The target is translation initiation factor 2 subunit beta from Methanothermobacter thermautotrophicus.

Target sequence: MDDYEKLLERAIDQLPPEVFETKRFEVPKAYSVIQGNRTFIQNFREVADALNRDPQHLLKFLLRELGTAGNLEGGRAILQGKFTHFLINERIEDYVNKFVICHECNRPDTRIIREGRISLLKCEACGAKAPLKNV

Starting nanobody sequence: DVQLVESGGGLVQPGGSLRLSCAASGFTGSTHNMGWFRQAPGKEREFIGAILRLTGSTYYAVSEKGRFTISRDNSKNTLYLQMNSLRPEDTAVYYCAARDPSKAQRDYGDFDYWGQGTLVTVSS

Predicted structure:
């Protein structure tokens, strides 16, 4: 098993200071395994918890972006289809950019709130509120 | 307009090292996911690895087995590929590529912008 820890160690020494400052917002890499025609994201709950987001919301986003079906089982997500470790994490980064990072101050200190029938991304650092696209 | 220009290729002996550069223009290097590919004569283009724009996390194809390192210098808007312990099988044209972030719903694995490539020849 060539795992996340080896991949993370290889990344660290080559990053410029700006990238390290960006990585102060730490998201664990999703660990995925392809078995047959399915992909299992073994640490899915850990990833969602690190983002302070509902696992169902994150899963719904991934299923839409990957054009597939899936479900939660315990602390993992099960996707129909074969998706590489890279593709999974790329889509999670898209989620972070769309549903976690405040676009006014670039801080991740946000939550999703509802006002009426719309969802908003509220930044706890700068107070900004922005409409969110439906997942 | 996005442009990617690779450099640093050349002839190197087996066991040697080489550092490839990819100068990017038309975007700031921290706004696009970027990657390296290679294509040996008569073979399909092969993914080497990528760096994600938001976290700076790197991902590598299992086949390179830890010999290659991707890094980025945002002050120079340049992506690097450090290649160590080179073998004749690494002889290929190496390409830098970038994803268009405006196509956020694209999930089919392909990169949108490509350089013209730089040739690496590994021979004794």

All structures and binding outcomes here are predicted by computation, and none is measured in an experiment.

## Candidate 1

What does Q105T, in the binder's CDR3, do to the starting design?

Prediction: The swap is damaging, so the starting design remains the parent, the best design so far. Q105 has no steady target contact to lose, and the threonine variant cannot be placed reliably, so contacts do not explain the result.

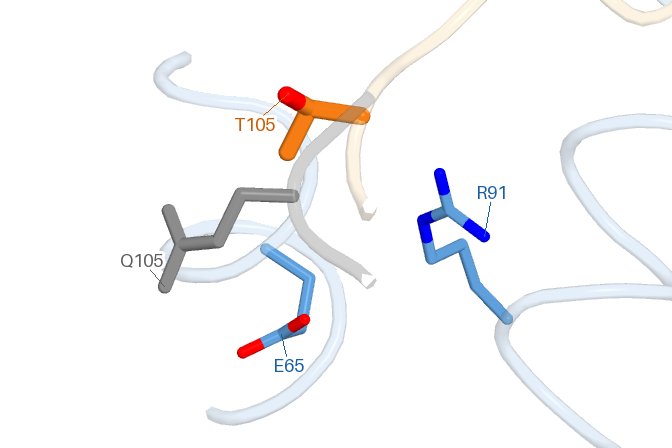
Q105T near target E65 and R91, with the old binder laid onto the new pose, the old side chain gray, the new one orange and target residues blue. Throughout, dashed lines are the polar contacts of just the one model drawn; a bond that most other predictions lack is treated as absent in the text.

## Candidate 2

How does the binder fare with Y59D in CDR2 and D107Y in CDR3?

Prediction: It comes out behind the parent. Y59 lies against target K29, H85, F86 and N89, whereas D107 has no stable partner. A short, charged aspartate probably cannot replace that aromatic surface, but the new pose is uncertain and neither swap is tested alone.

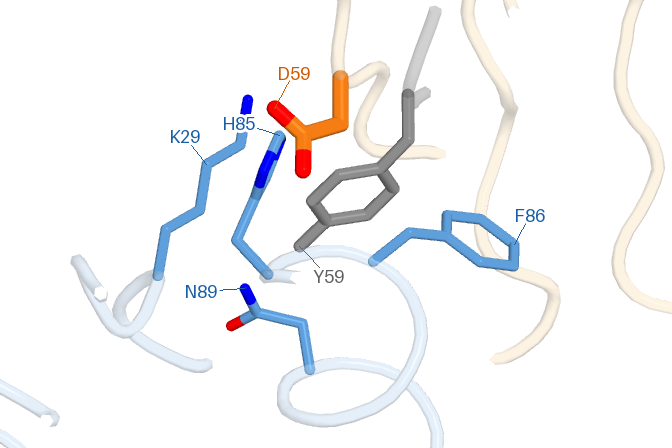
Y59D with target K29, H85, F86 and N89.

## Candidate 3

What follows from pairing L52Y in CDR2 with Q105G in CDR3?

Prediction: The pair is predicted to be very damaging. In the parent, L52 nestles among target F86, N89, E90 and E93, while Q105 makes no lasting contact. Tyrosine may crowd the leucine's site and glycine may loosen CDR3, though there is no dependable pose to confirm either.

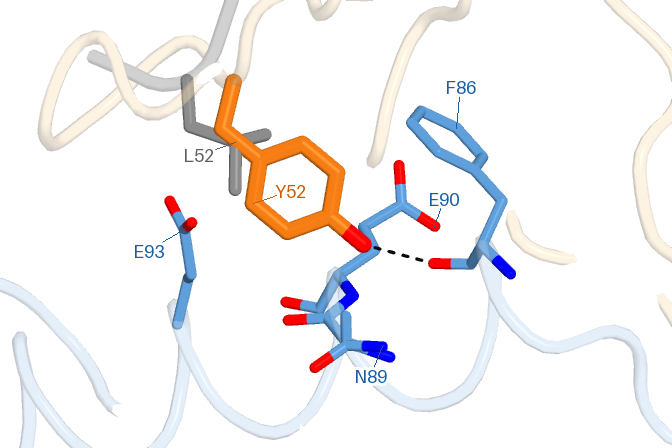
L52Y among target F86, N89, E90 and E93.

## Candidate 4

Y59W exchanges one aromatic residue for another in CDR2. How does it compare?

Prediction: This candidate comes out far behind. The parent's tyrosine rests on target K29, H85, F86 and N89, and with tryptophan no convincing complex emerges. Aromatic character alone seems insufficient here, perhaps because the size of the ring or its hydroxyl matters.

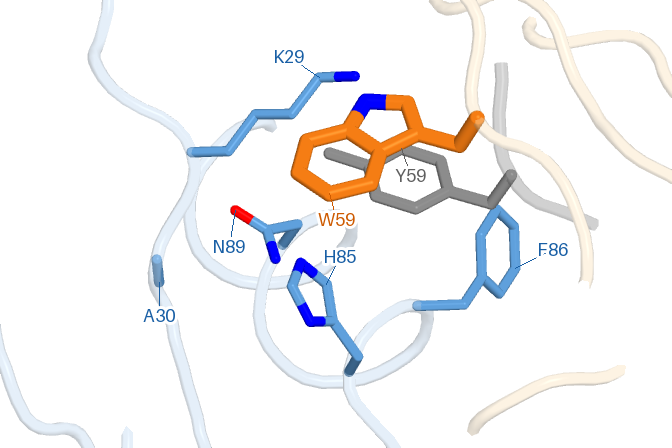
Y59W beside target K29, A30, H85, F86 and N89.

## Candidate 5

What happens when CDR2 takes both A50V and G56L?

Prediction: Together they are severely damaging. Binder A50 touches target F86, and G56 has no steady contact. Valine could be too bulky beside that ring, or the loop could need glycine's backbone freedom. The variant's placement is unreliable, and the two effects cannot be separated.

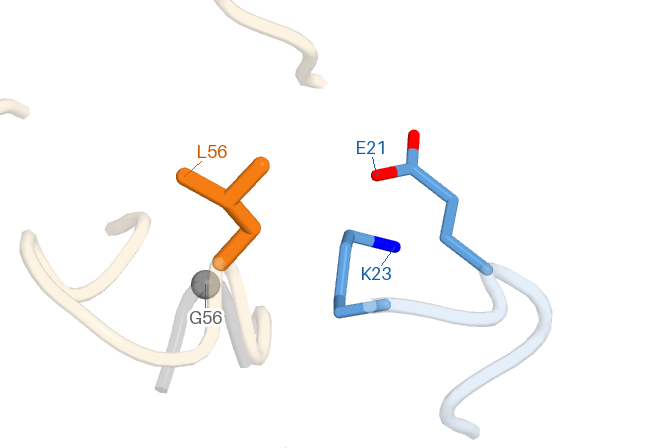
G56L near target E21 and K23, with the old binder overlaid on the new pose.

## Candidate 6

Do S57Y in CDR2 and A104F in CDR3 help or hurt?

Prediction: The candidate falls behind the parent. S57 only grazes target K29, and A104 has no regular partner, so little direct contact is at stake. The two added rings may be hard to accommodate, but the pose is too doubtful to tell.

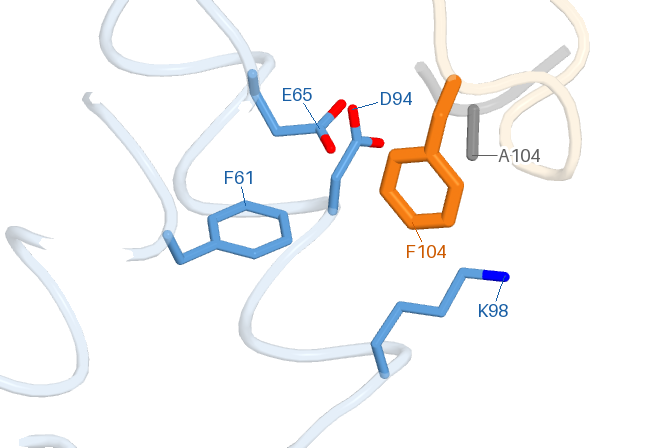
A104F with target F61, E65, D94 and K98.

## Candidate 7

R106Q removes a positive charge from CDR3. What is the effect?

Prediction: R106Q is predicted to be damaging. The arginine holds no steady target contact in this parent, and the glutamine variant has no trustworthy pose, which leaves the cause open.

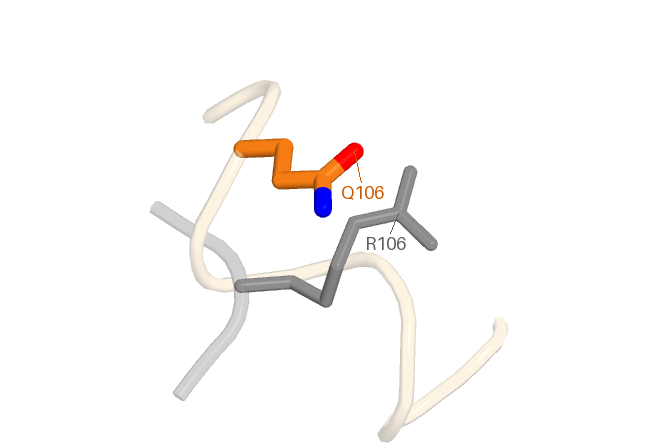
R106Q, with no target residue close enough to be drawn.

## Candidate 8

How does the CDR2 swap L52Y behave on its own?

Prediction: It comes out far behind, so it needs no help from Q105G to do harm. Leucine fits against target F86, N89, E90 and E93, while the tyrosine variant again cannot be positioned with confidence. The site likely suits a compact aliphatic side chain better than a long, rigid aromatic one.

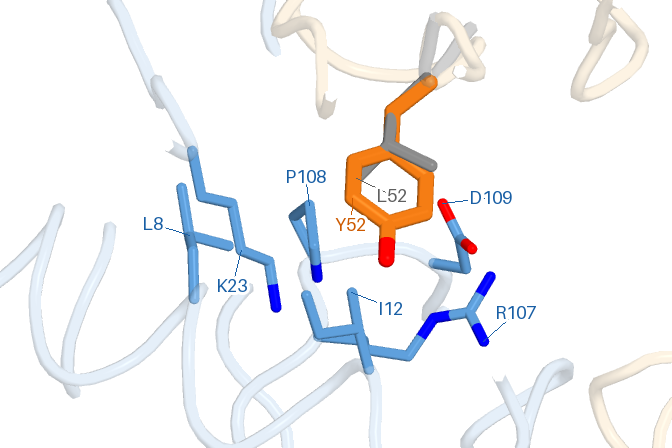
L52Y near target L8, I12, K23, R107, P108 and D109, with the old binder laid onto the new pose.

## Candidate 9

What happens when CDR3 takes both A104P and Y108V?

Prediction: The pair is predicted to be highly advantageous, and this candidate becomes the parent. Where Y108 has no steady contact, V108 packs against target T84, F86 and L87, a largely nonpolar patch suited to a small branched side chain. Position 104 has no stable contact as either alanine or proline, though proline may stiffen the loop.

The pose also shifts. Binder Q105 gains a hydrogen bond to target R91, binder T55 settles against target E93, and target F86 gains binder R99 while losing binder F111. Valine supplies visible contacts, but the credit belongs to the pair.

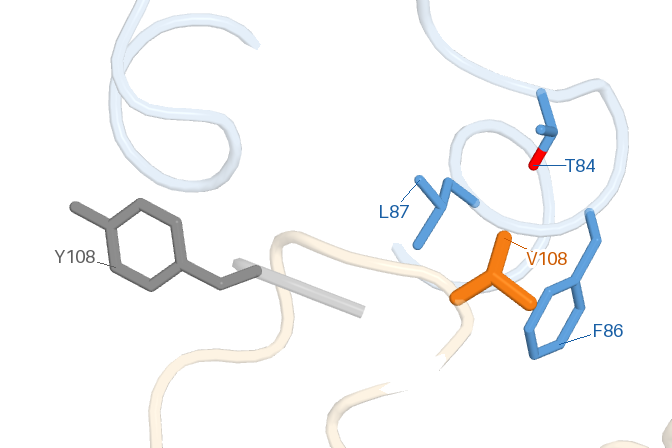
Y108V with target T84, F86 and L87, with the old binder superimposed on the new pose.

## Candidate 10

How does the new parent respond to N33H in CDR1 plus Y59L in CDR2?

Prediction: The candidate comes out far behind. N33 touches and hydrogen-bonds to target E90, and Y59 covers target K29, H85, F86 and N89. Histidine may miss asparagine's bonding geometry, and leucine lacks tyrosine's flat face. Either could be responsible, and the resulting pose is uncertain.

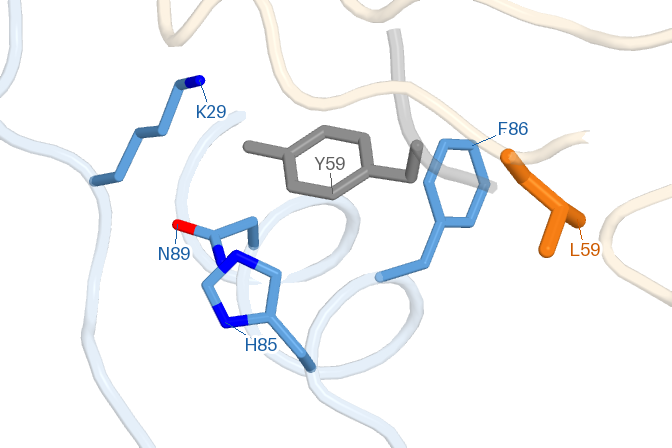
Y59L with target K29, H85, F86 and N89.

## Candidate 11

What does shortening a CDR3 side chain with R106T do?

Prediction: The swap is tolerated, with about the same result as the parent, and is not carried forward. In the shifted pose, R106 hydrogen-bonds to the backbone of target R64 and E65 and leans on target L66. Threonine keeps only the L66 contact, which suggests that those hydrogen bonds are dispensable here.

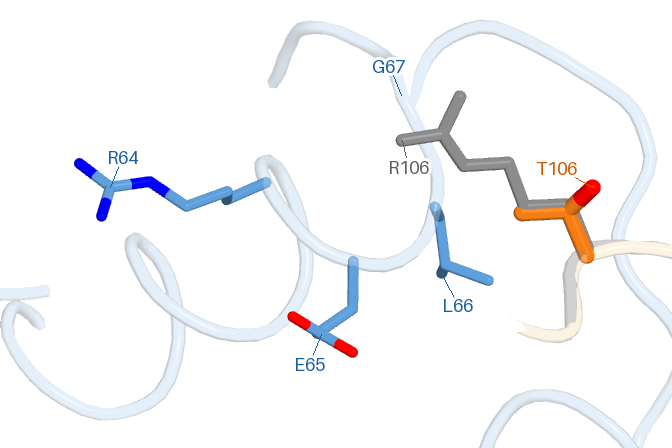
R106T beside target R64, E65, L66 and G67.

## Candidate 12

Where does S57Y in CDR2, combined with Q105G in CDR3, leave the design?

Prediction: It lands behind the parent. S57 merely brushes target K29 and E93, whereas Y57 lies against target V27 and K29 and hydrogen-bonds to the V27 backbone. G105 retains the backbone hydrogen bond to target R91 but loses the one from glutamine's side chain.

Other contacts rearrange too: binder L54 gains target N97, for example, while binder Y59 loses target K29 and binder F111 replaces R99 on target F86. The losses, or a floppier CDR3, may outweigh the gains, but neither swap can be singled out.

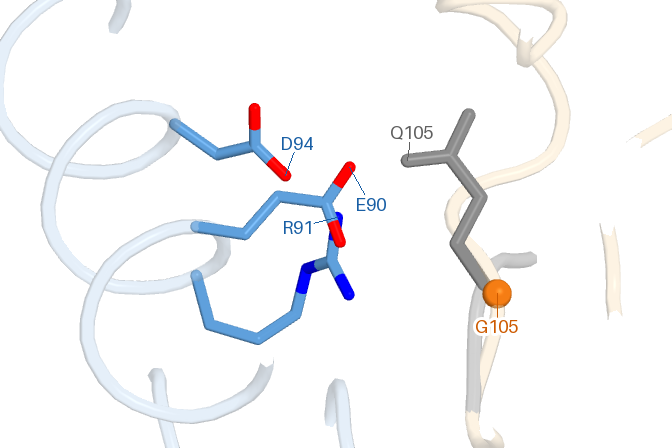
Q105G with target E90, R91 and D94.

## Candidate 13

T55S removes a methyl group from CDR2. Does it matter?

Prediction: The swap is slightly advantageous and joins the parent. T55 touches target V27 and E93 and hydrogen-bonds to E93. Serine keeps that bond and the V27 contact, trading the packing against E93 for a backbone hydrogen bond to it. Binder L54 also reaches target V27. The smaller residue plausibly lets the loop settle around the carboxylate.

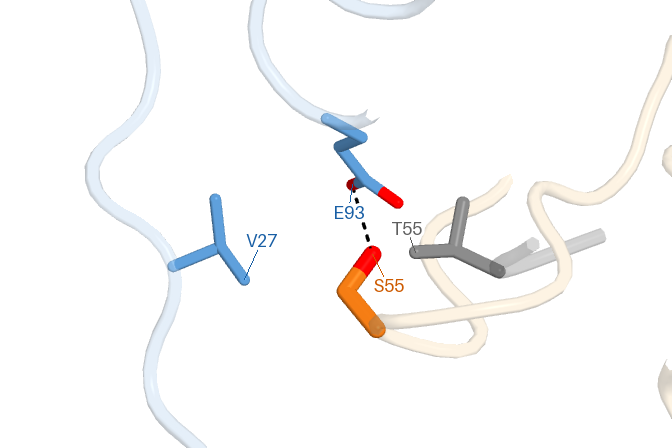
T55S with target V27 and E93.

## Candidate 14

With S55 in place, what is the effect of R106L in CDR3?

Prediction: It is predicted to be very damaging. Leucine stays on target L66 but gives up arginine's hydrogen bonds to the backbone of target R64 and E65. The tolerated R106T loses these too, so they are an unlikely explanation alone.

Changes farther away may matter more. Binder N33 stops packing against target E90, and framework residue F47 leaves target F86, although binder S55 and F111 pick up target F25 and F86, respectively.

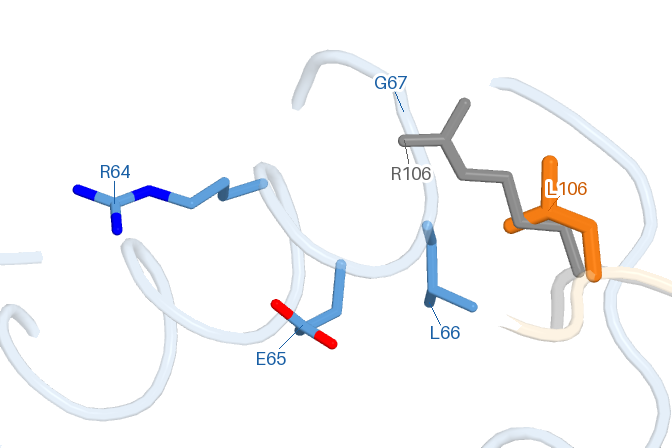
R106L beside target R64, E65, L66 and G67.

## Candidate 15

L52N puts a polar residue of similar size into CDR2. How does it fare?

Prediction: This candidate comes out far behind. L52 sits against target F86, E90 and E93, and the asparagine variant finds no reliable pose. Taken with L52Y, this suggests that the position needs both modest size and a nonpolar surface, to meet the phenyl ring and the glutamates' carbon chains.

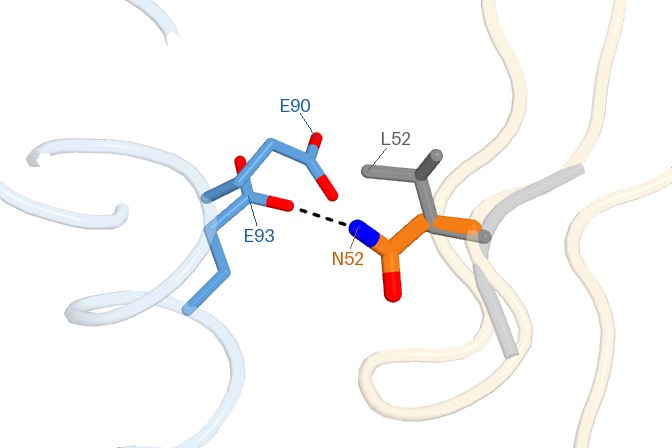
L52N near target E90 and E93, with the old binder overlaid on the new pose.

## Candidate 16

What comes of G29I in CDR1 together with D107N in CDR3?

Prediction: The pair comes out slightly ahead, and both swaps pass into the parent. Binder position 29 has no steady contact before or after, and position 107 only skims target L87 either way. Removing a negative charge might help near an acidic target helix, but the contacts do not account for the gain or assign it to one swap.

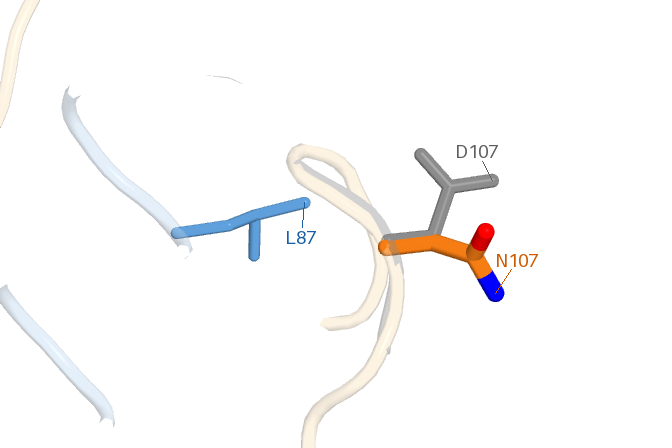
D107N beside target L87.

## Candidate 17

How does R106L fare in a parent that carries I29 and N107?

Prediction: Here it is tolerated, finishing about level with the parent, which is kept. Leucine again holds target L66 and loses the bonds to the backbone of target R64 and E65. Binder L54 gains a backbone hydrogen bond to target E93, and binder V108 loses target T84.

This time binder N33 and F47 lose no contacts, which may explain the contrast with candidate 14. The same swap can have very different predicted effects in closely related parents.

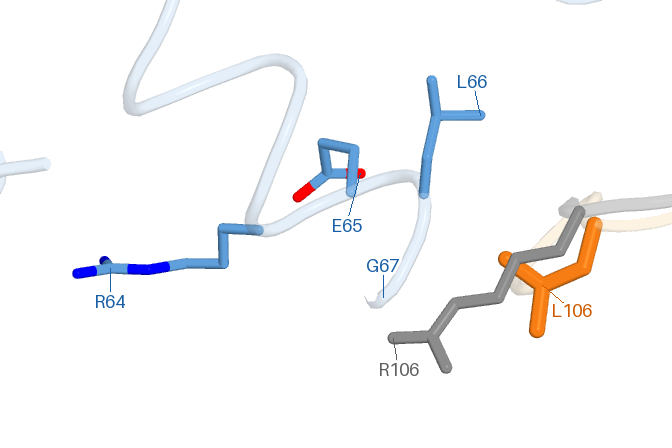
R106L with target R64, E65, L66 and G67.

## Candidate 18

What do R99H and N107I, both in CDR3, do to the parent?

Prediction: They are severely damaging. R99 forms a salt bridge with target E90 and lies along target F86 and E90, while N107 only grazes target L87. Histidine is shorter and mostly neutral, so a lost salt bridge is a reasonable suspect. However, the new pose is unreliable, and N107I may contribute.

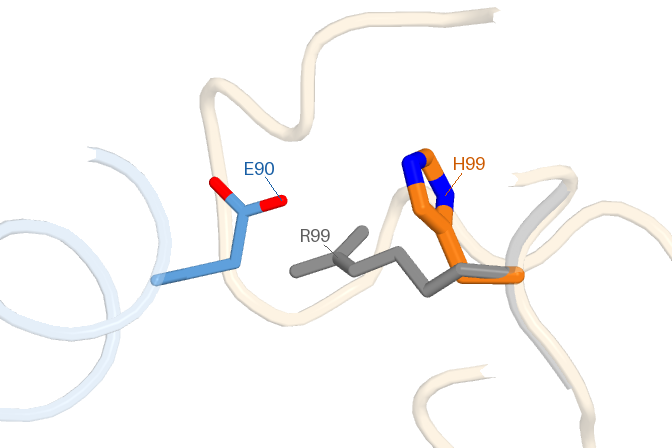
R99H near target E90, with the old binder laid onto the new pose.

## The resulting design

Candidate 16 is the best overall and comes out far ahead of the start in the prediction, with a confidently modelled interface. It carries G29I, T55S, A104P, D107N and Y108V.

Final sequence: DVQLVESGGGLVQPGGSLRLSCAASGFTISTHNMGWFRQAPGKEREFIGAILRLSGSTYYAVSEKGRFTISRDNSKNTLYLQMNSLRPEDTAVYYCAARDPSKPQRNVGDFDYWGQGTLVTVSS

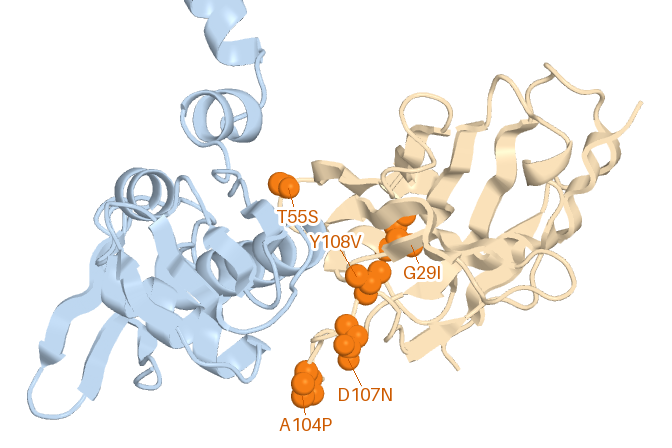
The whole final complex, with the target pale blue, the binder pale orange and the side chains that differ from the start as orange spheres.

## What this target wants from a binder

The predictions favor close packing around target F86, supplied by binder F47, A50, L52, Y59, R99 and V108. They prefer a compact aliphatic residue at 52 and tyrosine at 59. Valine at 108, introduced together with proline at 104, extends the packing to target T84 and L87.

Around that core, the favored design meets the target's charges with polar partners. Binder N33 and positively charged R99 engage target E90, the small hydroxyl residue S55 bonds to target E93, and binder Q105 bonds to target R91. Binder L54 adds nonpolar contact with target V27 and V96. Position 106 reaches target L66 as arginine, threonine or leucine, but no replacement improves on arginine, and leucine's effect depends on the parent.

The predictions argue most directly against tyrosine or asparagine at binder position 52 and tryptophan at 59. Replacing binder N33, A50 or R99, or putting tyrosine at 57 or glycine at 105, also looks risky, though that evidence comes only from paired swaps.